Shaping a nanobody around a loop phenylalanine

A phenylalanine in a surface loop, flanked by a proline and a lysine, is the most distinctive residue of this site. It belongs to a probable nicotinate-nucleotide adenylyltransferase from Cyanobacteriota, and the binder is a 118-residue nanobody. Nothing here is measured: the structures are computed, and each mutation's effect is inferred from a model's assessment of the interface.

The target sequence: MRIALFGTSADPPTAGHQAILCWLAERYDRVAVWAADNPFKSQQTPLQHRAQMLQLLIAEIDPQRQNIGFYQELSSHRTLETVEKAQQWGQVELTLVIGADLIEQLPRWYRIKDLLQQVQLLVIPRPGYGIEESDLARLRELGAKIAIADLTGLDVSSTAYRDRCDPEAVTPKVKAYIHQQHLYKCQDAPKEKLSIR

The starting nanobody: QVQLQESGGGLVQAGGSLRLSCAASAATDNIDTMGWYRQAPGKERAAAAAATTSGSTTAADSVKGRFTISRDNAKNTVYLQMNSLKPEDTAVYYCAAGEGGSSSIDYWGQGTQVTVSS

Computed backbone of the complex, before any changes:
């Protein structure tokens, strides 16, 4: 069973994240998704909200992809722990999906050589983050098996919504949830009436 | 085990400046991110600013433009330059460090008090 492991801080989840999930669902037997924390992100929406928005993003994929699942129990302090949890699912071939923004950092991950023995890496290109051959070579020296996803031209960053309040960046049910929960500093006034708290 | 040594806290008048520093005292190749949390009286501890080994930085909106974070990777040391200080910046400032890929803080300093008088 080929499993894509996709942990994301998704703040908020966007149409770009949805496109990546659909792309993965066509190529793997299972896509396992969880909401991840970044403890140094200064203004991160609470995990419970990000987890709910990510579930809404998955649920509104049309047509539904039965092989995309939300597994918050995979979230762990360290990625090696996440991989060990996924190994309990039986005979699995694990692919760890990472953004290009993490390539330079990977050598500093907890027991990175042991992690790389247990997974293949799939790198998602991201606008503003170059993929340097020297970084890939360094990862291969650590034992990495690396592929680069061909999704160039999709903006998978959540920053566009947070900073520019672009309503086309989010999917309909996620947008409704953002409004209901008063998340983010977007001054989005509904049609003919406003509710201010 | 990694230990974080903070310095530079103290008392300063509003509009003044302070510079915090934090050095990691134990050798580990796994620290990727260093930065500061702060805890004001009666408040939850919150991330203030951080810097990665690659030089990427983050800062809370409440401190952007006033606080500048910098890092010396060779010394495993992070610096927080705090300018235009306000009474609401009064807090205990905790150095924090994380290993690459961690979902939580791996190491904490003991904290240093910053007090901004009006």
């Amino acid at each position: 069973m080929r499993i894509a492991l996709f942990g994301t801080s998704a703040d908020p989840p966007t149409a770009g994240h949805q496109a990546i999930l659909c792309w993965l669902a066509e190529r793997y037997d299972r896509v396992a998704v969880w909401a991840a924390d970044n403890p140094f992100k200064s203004q991160q929406t609470p995990l419970q909200h990000r987890a709910q928005m990510l579930q809404l993003l998955i649920a509104e994929i049309d047509p539904q992809r039965q092989n995309i699942g939300f597994y918050q129990e995979l979230s762990s302090h360290r990625t090696l722990e996440t991989v060990e949890k996924a190994q309990q699912w039986g005979q699995v071939e694990l692919t760890l999906v990472i953004g290009a923004d993490l390539i330079e950092q990977l050598p500093r991950w907890y027991r990175i050589k042991d992690l790389l023995q247990q997974v293949q890496l799939l790198v998602i290109p991201r606008p503003g983050y170059g993929i340097e051959e020297s970084d890939l070579a360094r990862l291969r020296e650590l034992g990495a098996k690396i592929a680069i996803a061909d999704l160039t031209g999709l903006d998978v960053s959540s920053t566009a919504y947070r900073d520019r309040c672009d309503p086309e960046a989010v999917t309909p049910k996620v947008k409704a949830y953002i409004h209901q929960q008063h998340l983010y500093k977007c001054q989005d006034a509904p049609k003919e009436k406003l509710s201010i708290r | 085990q990694v230990q974080l040594q903070e310095s530079g806290g103290g008392l300063v008048q509003a509009g003044g400046s302070l510079r915090l520093s934090c050095a990691a005292s134990a050798a580990t190749d796994n620290i990727d991110t260093m930065g500061w949390y702060r805890q004001a009286p009666g408040k939850e501890r919150a991330a203030a600013a951080a810097a990665t080994t690659s030089g990427s930085t983050t800062a809370a909106d409440s401190v952007k433009g006033r606080f500048t974070i910098s890092r010396d990777n060779a010394k495993n040391t992070v610096y927080l330059q705090m300018n235009s200080l306000k009474p609401e910046d009064t807090a205990v400032y905790y150095c924090a460090a994380g290993e690459g890929g961690s979902s939580s803080i791996d190491y904490w300093g003991q904290g240093t008090q910053v007090t901004v008088s009006s």

Numbering runs sequentially along each chain, without an antibody scheme. The phenylalanine is target F40, and the binder surrounds it with T33 of CDR1, A50 of CDR2, and A96 and I105 of CDR3. CDR3 also reaches target S76, H77 and R78, while binder D32 meets a helix bearing target Q105 and R108. This design is the current lead at the outset.

In trial 1, the paired S102A and S104T change is predicted to be neutral for binding. In CDR3, alanine 102 only grazes target D37, P39 and H77, as serine did, and threonine 104 keeps the hydrogen bond to H77. Binder N30 gains a hydrogen bond to the backbone of target W109, and binder S103 settles against D37, to no evident benefit. The current lead stays.

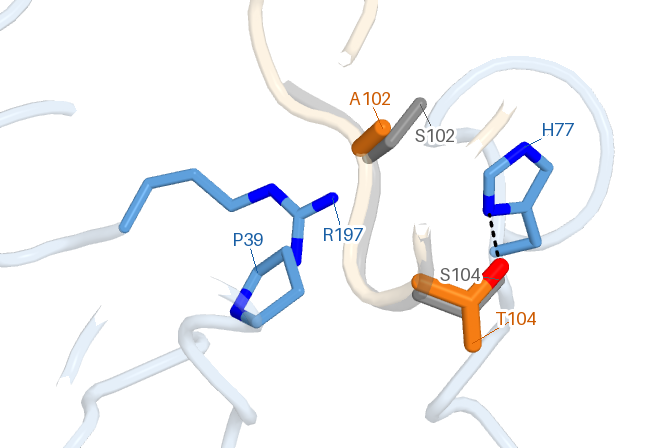
S102A and S104T near target P39, H77 and R197, with old side chains gray, new ones orange and target residues blue. Here and below, any dashes link polar atoms that lie close in one sampled model; some don't hold up in repeat predictions, and the text doesn't count them.

Trial 2 tests G101L, and the predicted verdict is strongly detrimental. This CDR3 glycine hydrogen-bonds through its backbone to target Q105, whereas the leucine variant has no reliable pose. Glycine may allow a turn or a close approach that leucine cannot, so G101 stays.

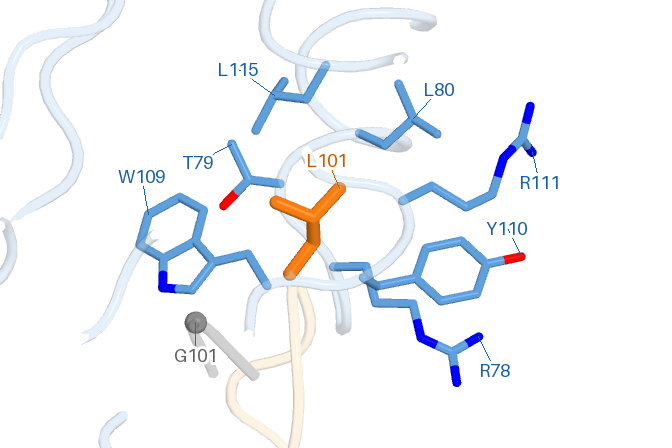
G101L laid onto the earlier design's pose, near target R78, T79, W109 and Y110.

Following T33V and E99D in trial 3, predicted binding is sharply reduced. Binder T33 lies against target F40, and E99 in CDR3 forms a salt bridge with target R78. Valine removes a hydroxyl, and aspartate keeps the charge but shortens its reach. The model cannot place the variant with confidence, and either mutation could be responsible. Both are dropped.

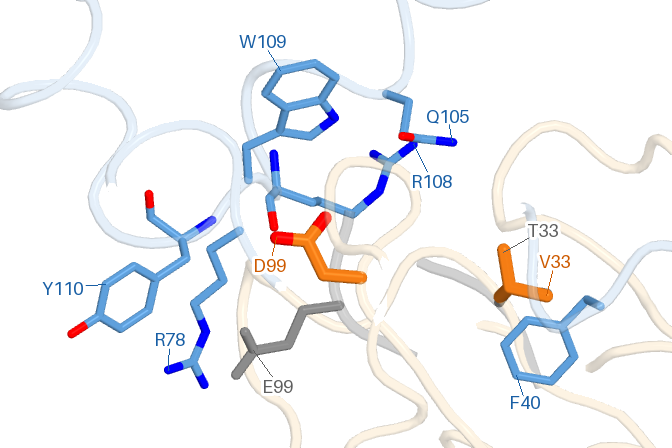
T33V and E99D laid onto the earlier design's pose, near target F40, R78 and R108.

On the matter of S54G and G100F, trial 4, modelled binding is essentially unaffected. S54 in CDR2 only brushes target E104, and glycine makes no lasting contact. In CDR3, G100 gives up its backbone hydrogen bond with target R108 as the new ring packs against Q105 and R108. Binder S104 leans onto target H77, while binder D32 loses both its hold on Q105 and its unfavorable proximity to the acidic E104. Gains and losses may cancel, and neither mutation is kept.

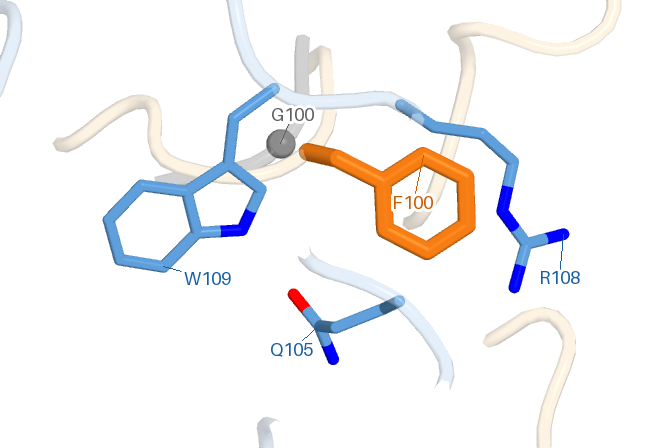
G100F beside target Q105, R108 and W109.

Trial 5 gives the binder E99P, S102T and I105F, and it is predicted to fall far short of the current lead. Proline removes the charge that pairs with target R78 and constrains the CDR3 backbone. Threonine adds a branch at the lightly engaged position 102, and phenylalanine enlarges a side chain already resting on target P39 and F40. With no trustworthy pose to separate these effects, all are discarded.

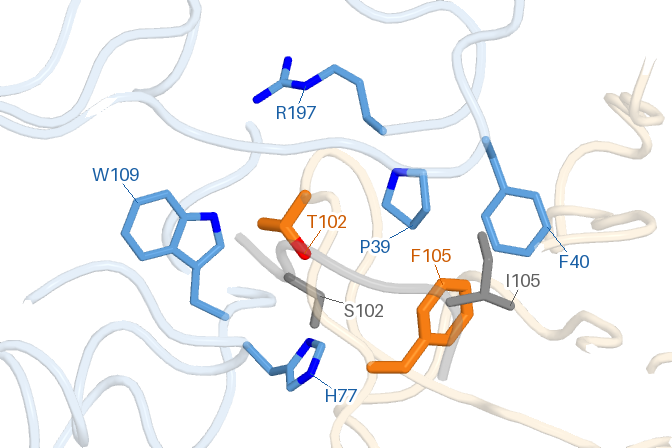
S102T and I105F near target P39, F40 and H77.

In trial 6, the E99Q and D106T change is expected to hurt binding badly. In the current lead, binder E99 pairs with target R78 and binder D106 hydrogen-bonds to H77. Both replacements are polar but uncharged, and no convincing complex emerges. I suspect that stripping negative charge from CDR3 suits this arginine-rich surface poorly. Both acids stay.

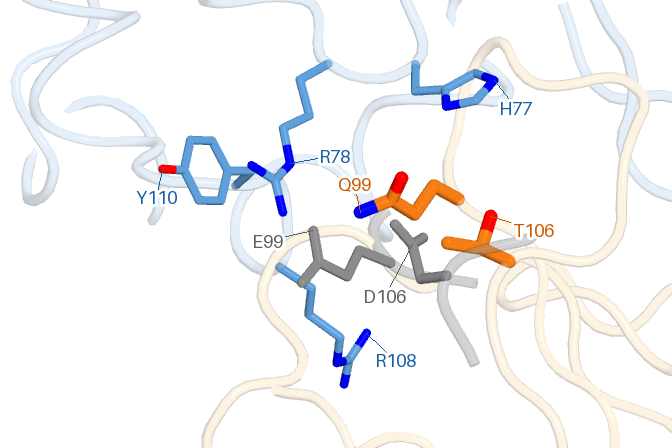
E99Q and D106T near target H77, R78 and R108.

Trial 7 takes A50S alone, and the computed effect is inconsequential. Serine in this CDR2 position packs against target F40 just as alanine does, though binder D32 loses its hydrogen bond to target Q105. There seems to be room for a hydroxyl beside the ring but no reward for it, and A50 remains.

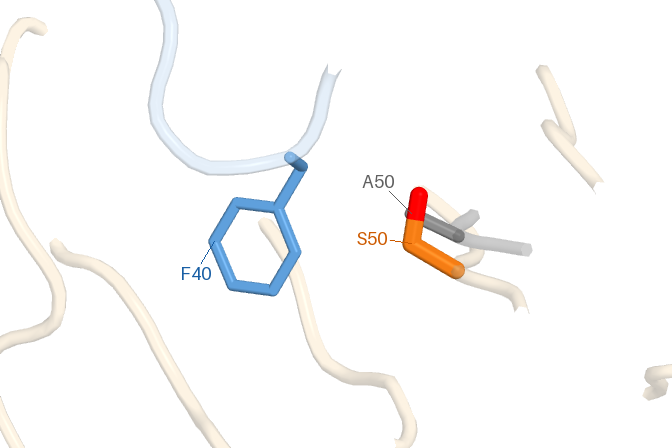
A50S beside target F40.

Following I31V, G98V and I105R in trial 8, expected binding drops steeply. Binder I31 in CDR1 has only glancing contact with target R108, as G98 in CDR3 does with F40. I105R puts a charge where a hydrocarbon side chain covers target P39 and F40. That makes it the natural suspect, but the variant has no dependable pose and the valines cannot be cleared. None is kept.

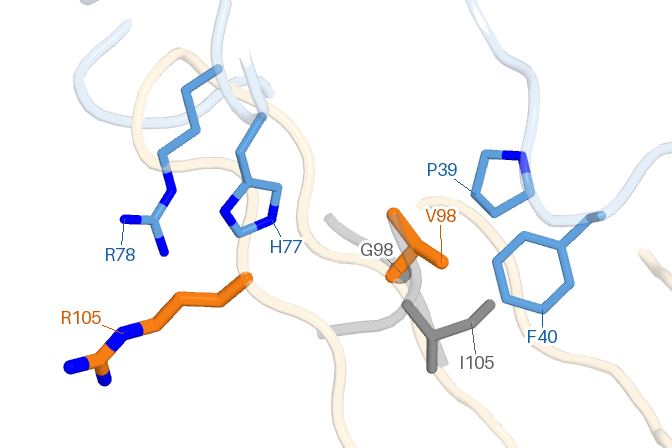
I105R and G98V laid onto the earlier design's pose, near target P39, F40, H77 and R78.

As for D32E, A97S and D106E in trial 9, predicted binding suffers heavily. Binder D32 hydrogen-bonds to target Q105 and forms a salt bridge with R108, A97 in CDR3 skims F40, and D106 bonds to H77. The acids keep their charge and merely lengthen, yet the model finds no secure placement. Reach may matter as well as charge, or the new hydroxyl at 97 may interfere. The current lead stands.

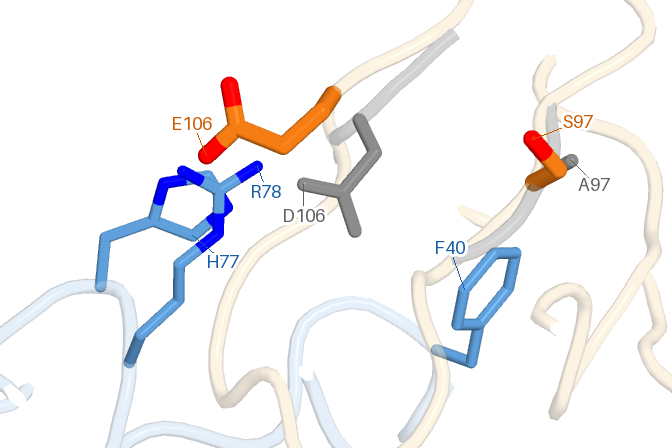
D106E and A97S laid onto the earlier design's pose, near target F40, H77 and R78.

In trial 10 the binder carries G100L, and it is predicted to underperform the current lead by a wide margin. Glycine's backbone bond with target R108 gives way to no credible pose at all. Size alone cannot be the reason, since phenylalanine is tolerated here in trial 4. A flat ring may lie along target Q105 and R108 in a way that branched leucine cannot. The mutation is dropped.

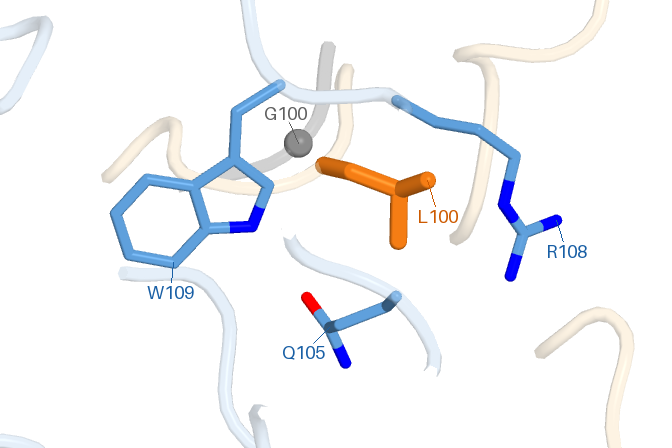
G100L beside target Q105, R108 and W109.

In trial 11, the T58N and S103T change is predicted to help binding. In CDR2, asparagine 58 keeps threonine's hydrogen bond to the backbone of target F40. In CDR3, threonine 103 keeps serine's bonds to the backbones of target S76 and H77, while its packing shifts from H77 to D37. The added methyl may improve the fit, but a D37 contact also appears in trial 1 without benefit, and neither mutation is tested alone. Both enter the current lead.

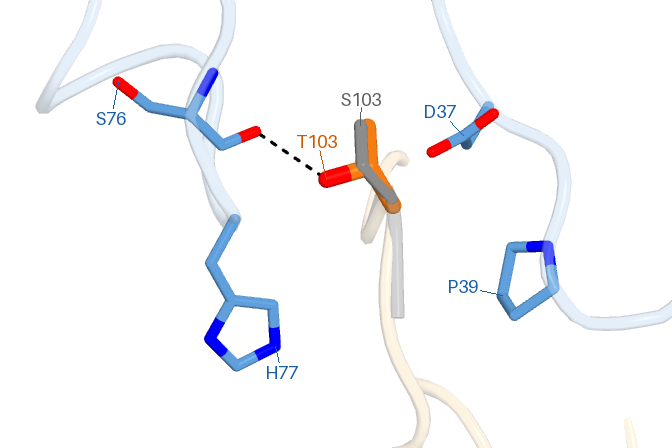
S103T among target D37, P39, S76 and H77.

Trial 12 combines N30Y, M34L and G35E in CDR1, and the modelled verdict is severely detrimental. Binder N30 makes only marginal contact with target R108, as M34 and G35 do with F40. The variant cannot be confidently positioned, and such faint contacts do not explain why. A glutamate in place of glycine near F40 could be both crowded and poorly solvated, but that is conjecture. All are left behind.

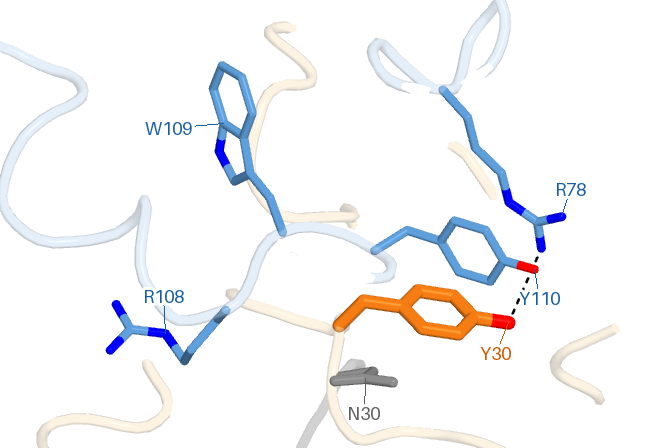
N30Y near target R78, R108, W109 and Y110.

Following S104R in trial 13, predicted binding is enhanced. Binder S104 hydrogen-bonds to target H77, whereas arginine packs against that histidine, and binder S102 picks up a hydrogen bond to it. Binder D106 loses a salt bridge to target R78 that it has in the preceding lead. The long side chain plausibly covers the imidazole better than serine or threonine can. S104R joins the current lead.

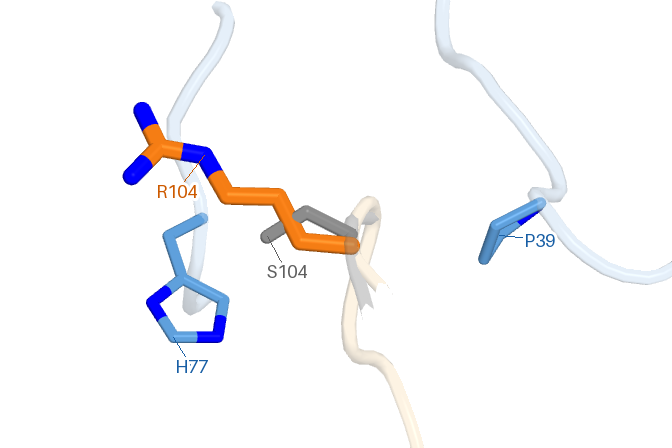
S104R beside target P39 and H77.

On the matter of N30Y and G100F, trial 14, computed binding suffers. Binder N30 by now hydrogen-bonds to the backbones of target R108 and W109, and tyrosine merely grazes R108. F100 again trades a backbone bond for packing on target Q105 and R108, and binder D32 again leaves Q105. Binder N58 and T103 add bonds to the backbones of target S42 and H77, and D106 regains R78, but this is not enough. Given trial 4, the lost asparagine bonds look the likelier cost, though the background differs. Neither mutation is kept.

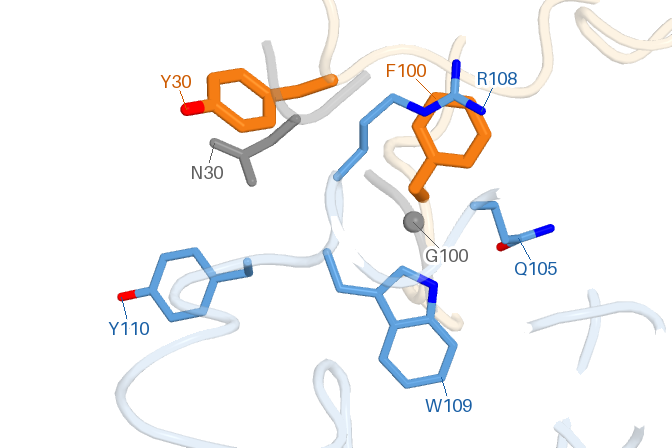
G100F and N30Y near target Q105, R108, W109 and Y110.

In trial 15 the binder carries G98Q, E99F and R104T, and it is expected to bind less well than the current lead. Glutamine 98 packs on target P39 and F40, where glycine hardly reaches. Phenylalanine 99 keeps contact with target Y110 and lies against R78, but forfeits the salt bridge. Threonine 104 still touches target H77, while binder S102 and D106 lose their hydrogen bonds to it. Binder Y37 and A47 gain packing on F40, with A47 leaving target S42. The added packing apparently fails to repay the lost polar contacts, and the current lead is unchanged.

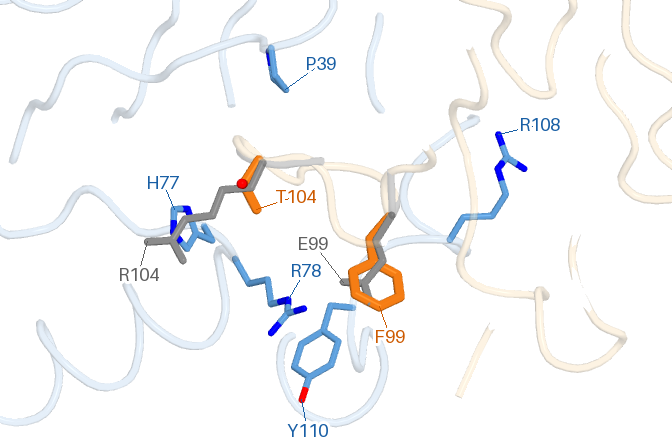
E99F and R104T near target H77, R78, R108 and Y110.

In trial 16, the T33D, T52S and G100F change is predicted to help binding. Aspartate 33 packs on target F40 as threonine did, and CDR2 position 52 has no consistent contact before or after. F100 replaces glycine's backbone bond with packing on target Q105, R108 and now W109, while binder D32 again parts from Q105 and E104. Binder A49 and N58 gain hydrogen bonds to target S42, and N58 packs on K41. The ring's broader seat may contribute, but its mixed history denies it sole credit. All three mutations are carried forward.

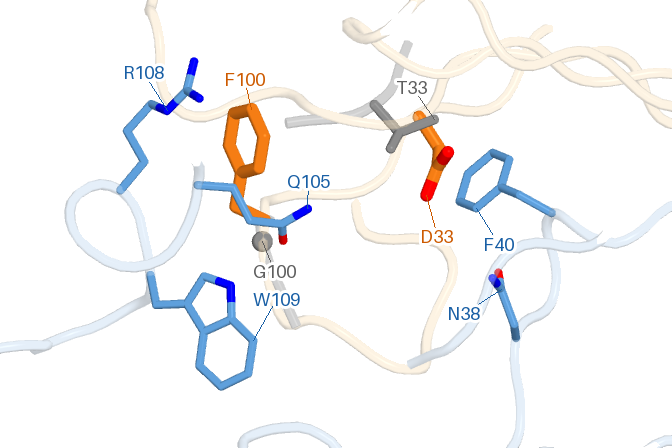
G100F and T33D near target F40, Q105, R108 and W109.

This is the best design overall, carrying T33D, T52S, T58N, G100F, S103T and S104R. Its modelled interface is confident, and its predicted binding is far better than that of the starting design.

The final sequence: QVQLQESGGGLVQAGGSLRLSCAASAATDNIDDMGWYRQAPGKERAAAAAASTSGSTNAADSVKGRFTISRDNAKNTVYLQMNSLKPEDTAVYYCAAGEFGSTRIDYWGQGTQVTVSS

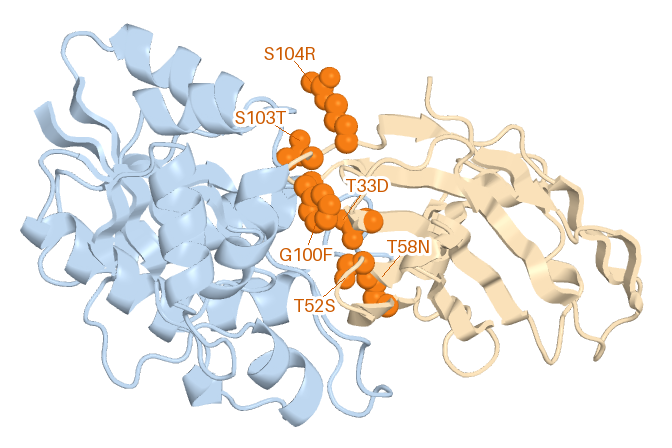
The final complex, with the target pale blue, the binder pale orange and side chains that differ from the start as orange spheres.

The predictions favor a close collar around target P39 and F40, with compact side chains at binder 33, 50 and 96 and isoleucine at 105. Binder Y37 and N58 bond to that loop's backbone, and framework residues 47, 49, 60 and 61 extend the grip over target S42 and Q43. Around target S76 to R78, they favor glutamate at 99 for the salt bridge, small hydroxyl-bearing residues at 102 and 103, arginine at 104 lying on H77, and aspartate at 106. Against target Q105, R108 and W109, binder position 100 accepts glycine or phenylalanine, the ring accompanying a gain in only one combination.

The clearest things to avoid are leucine at binder 100 or 101. Every variant that replaces E99, I105 or D106, or introduces N30Y, also has weaker predicted binding, although each carries other mutations, so those cautions are less certain.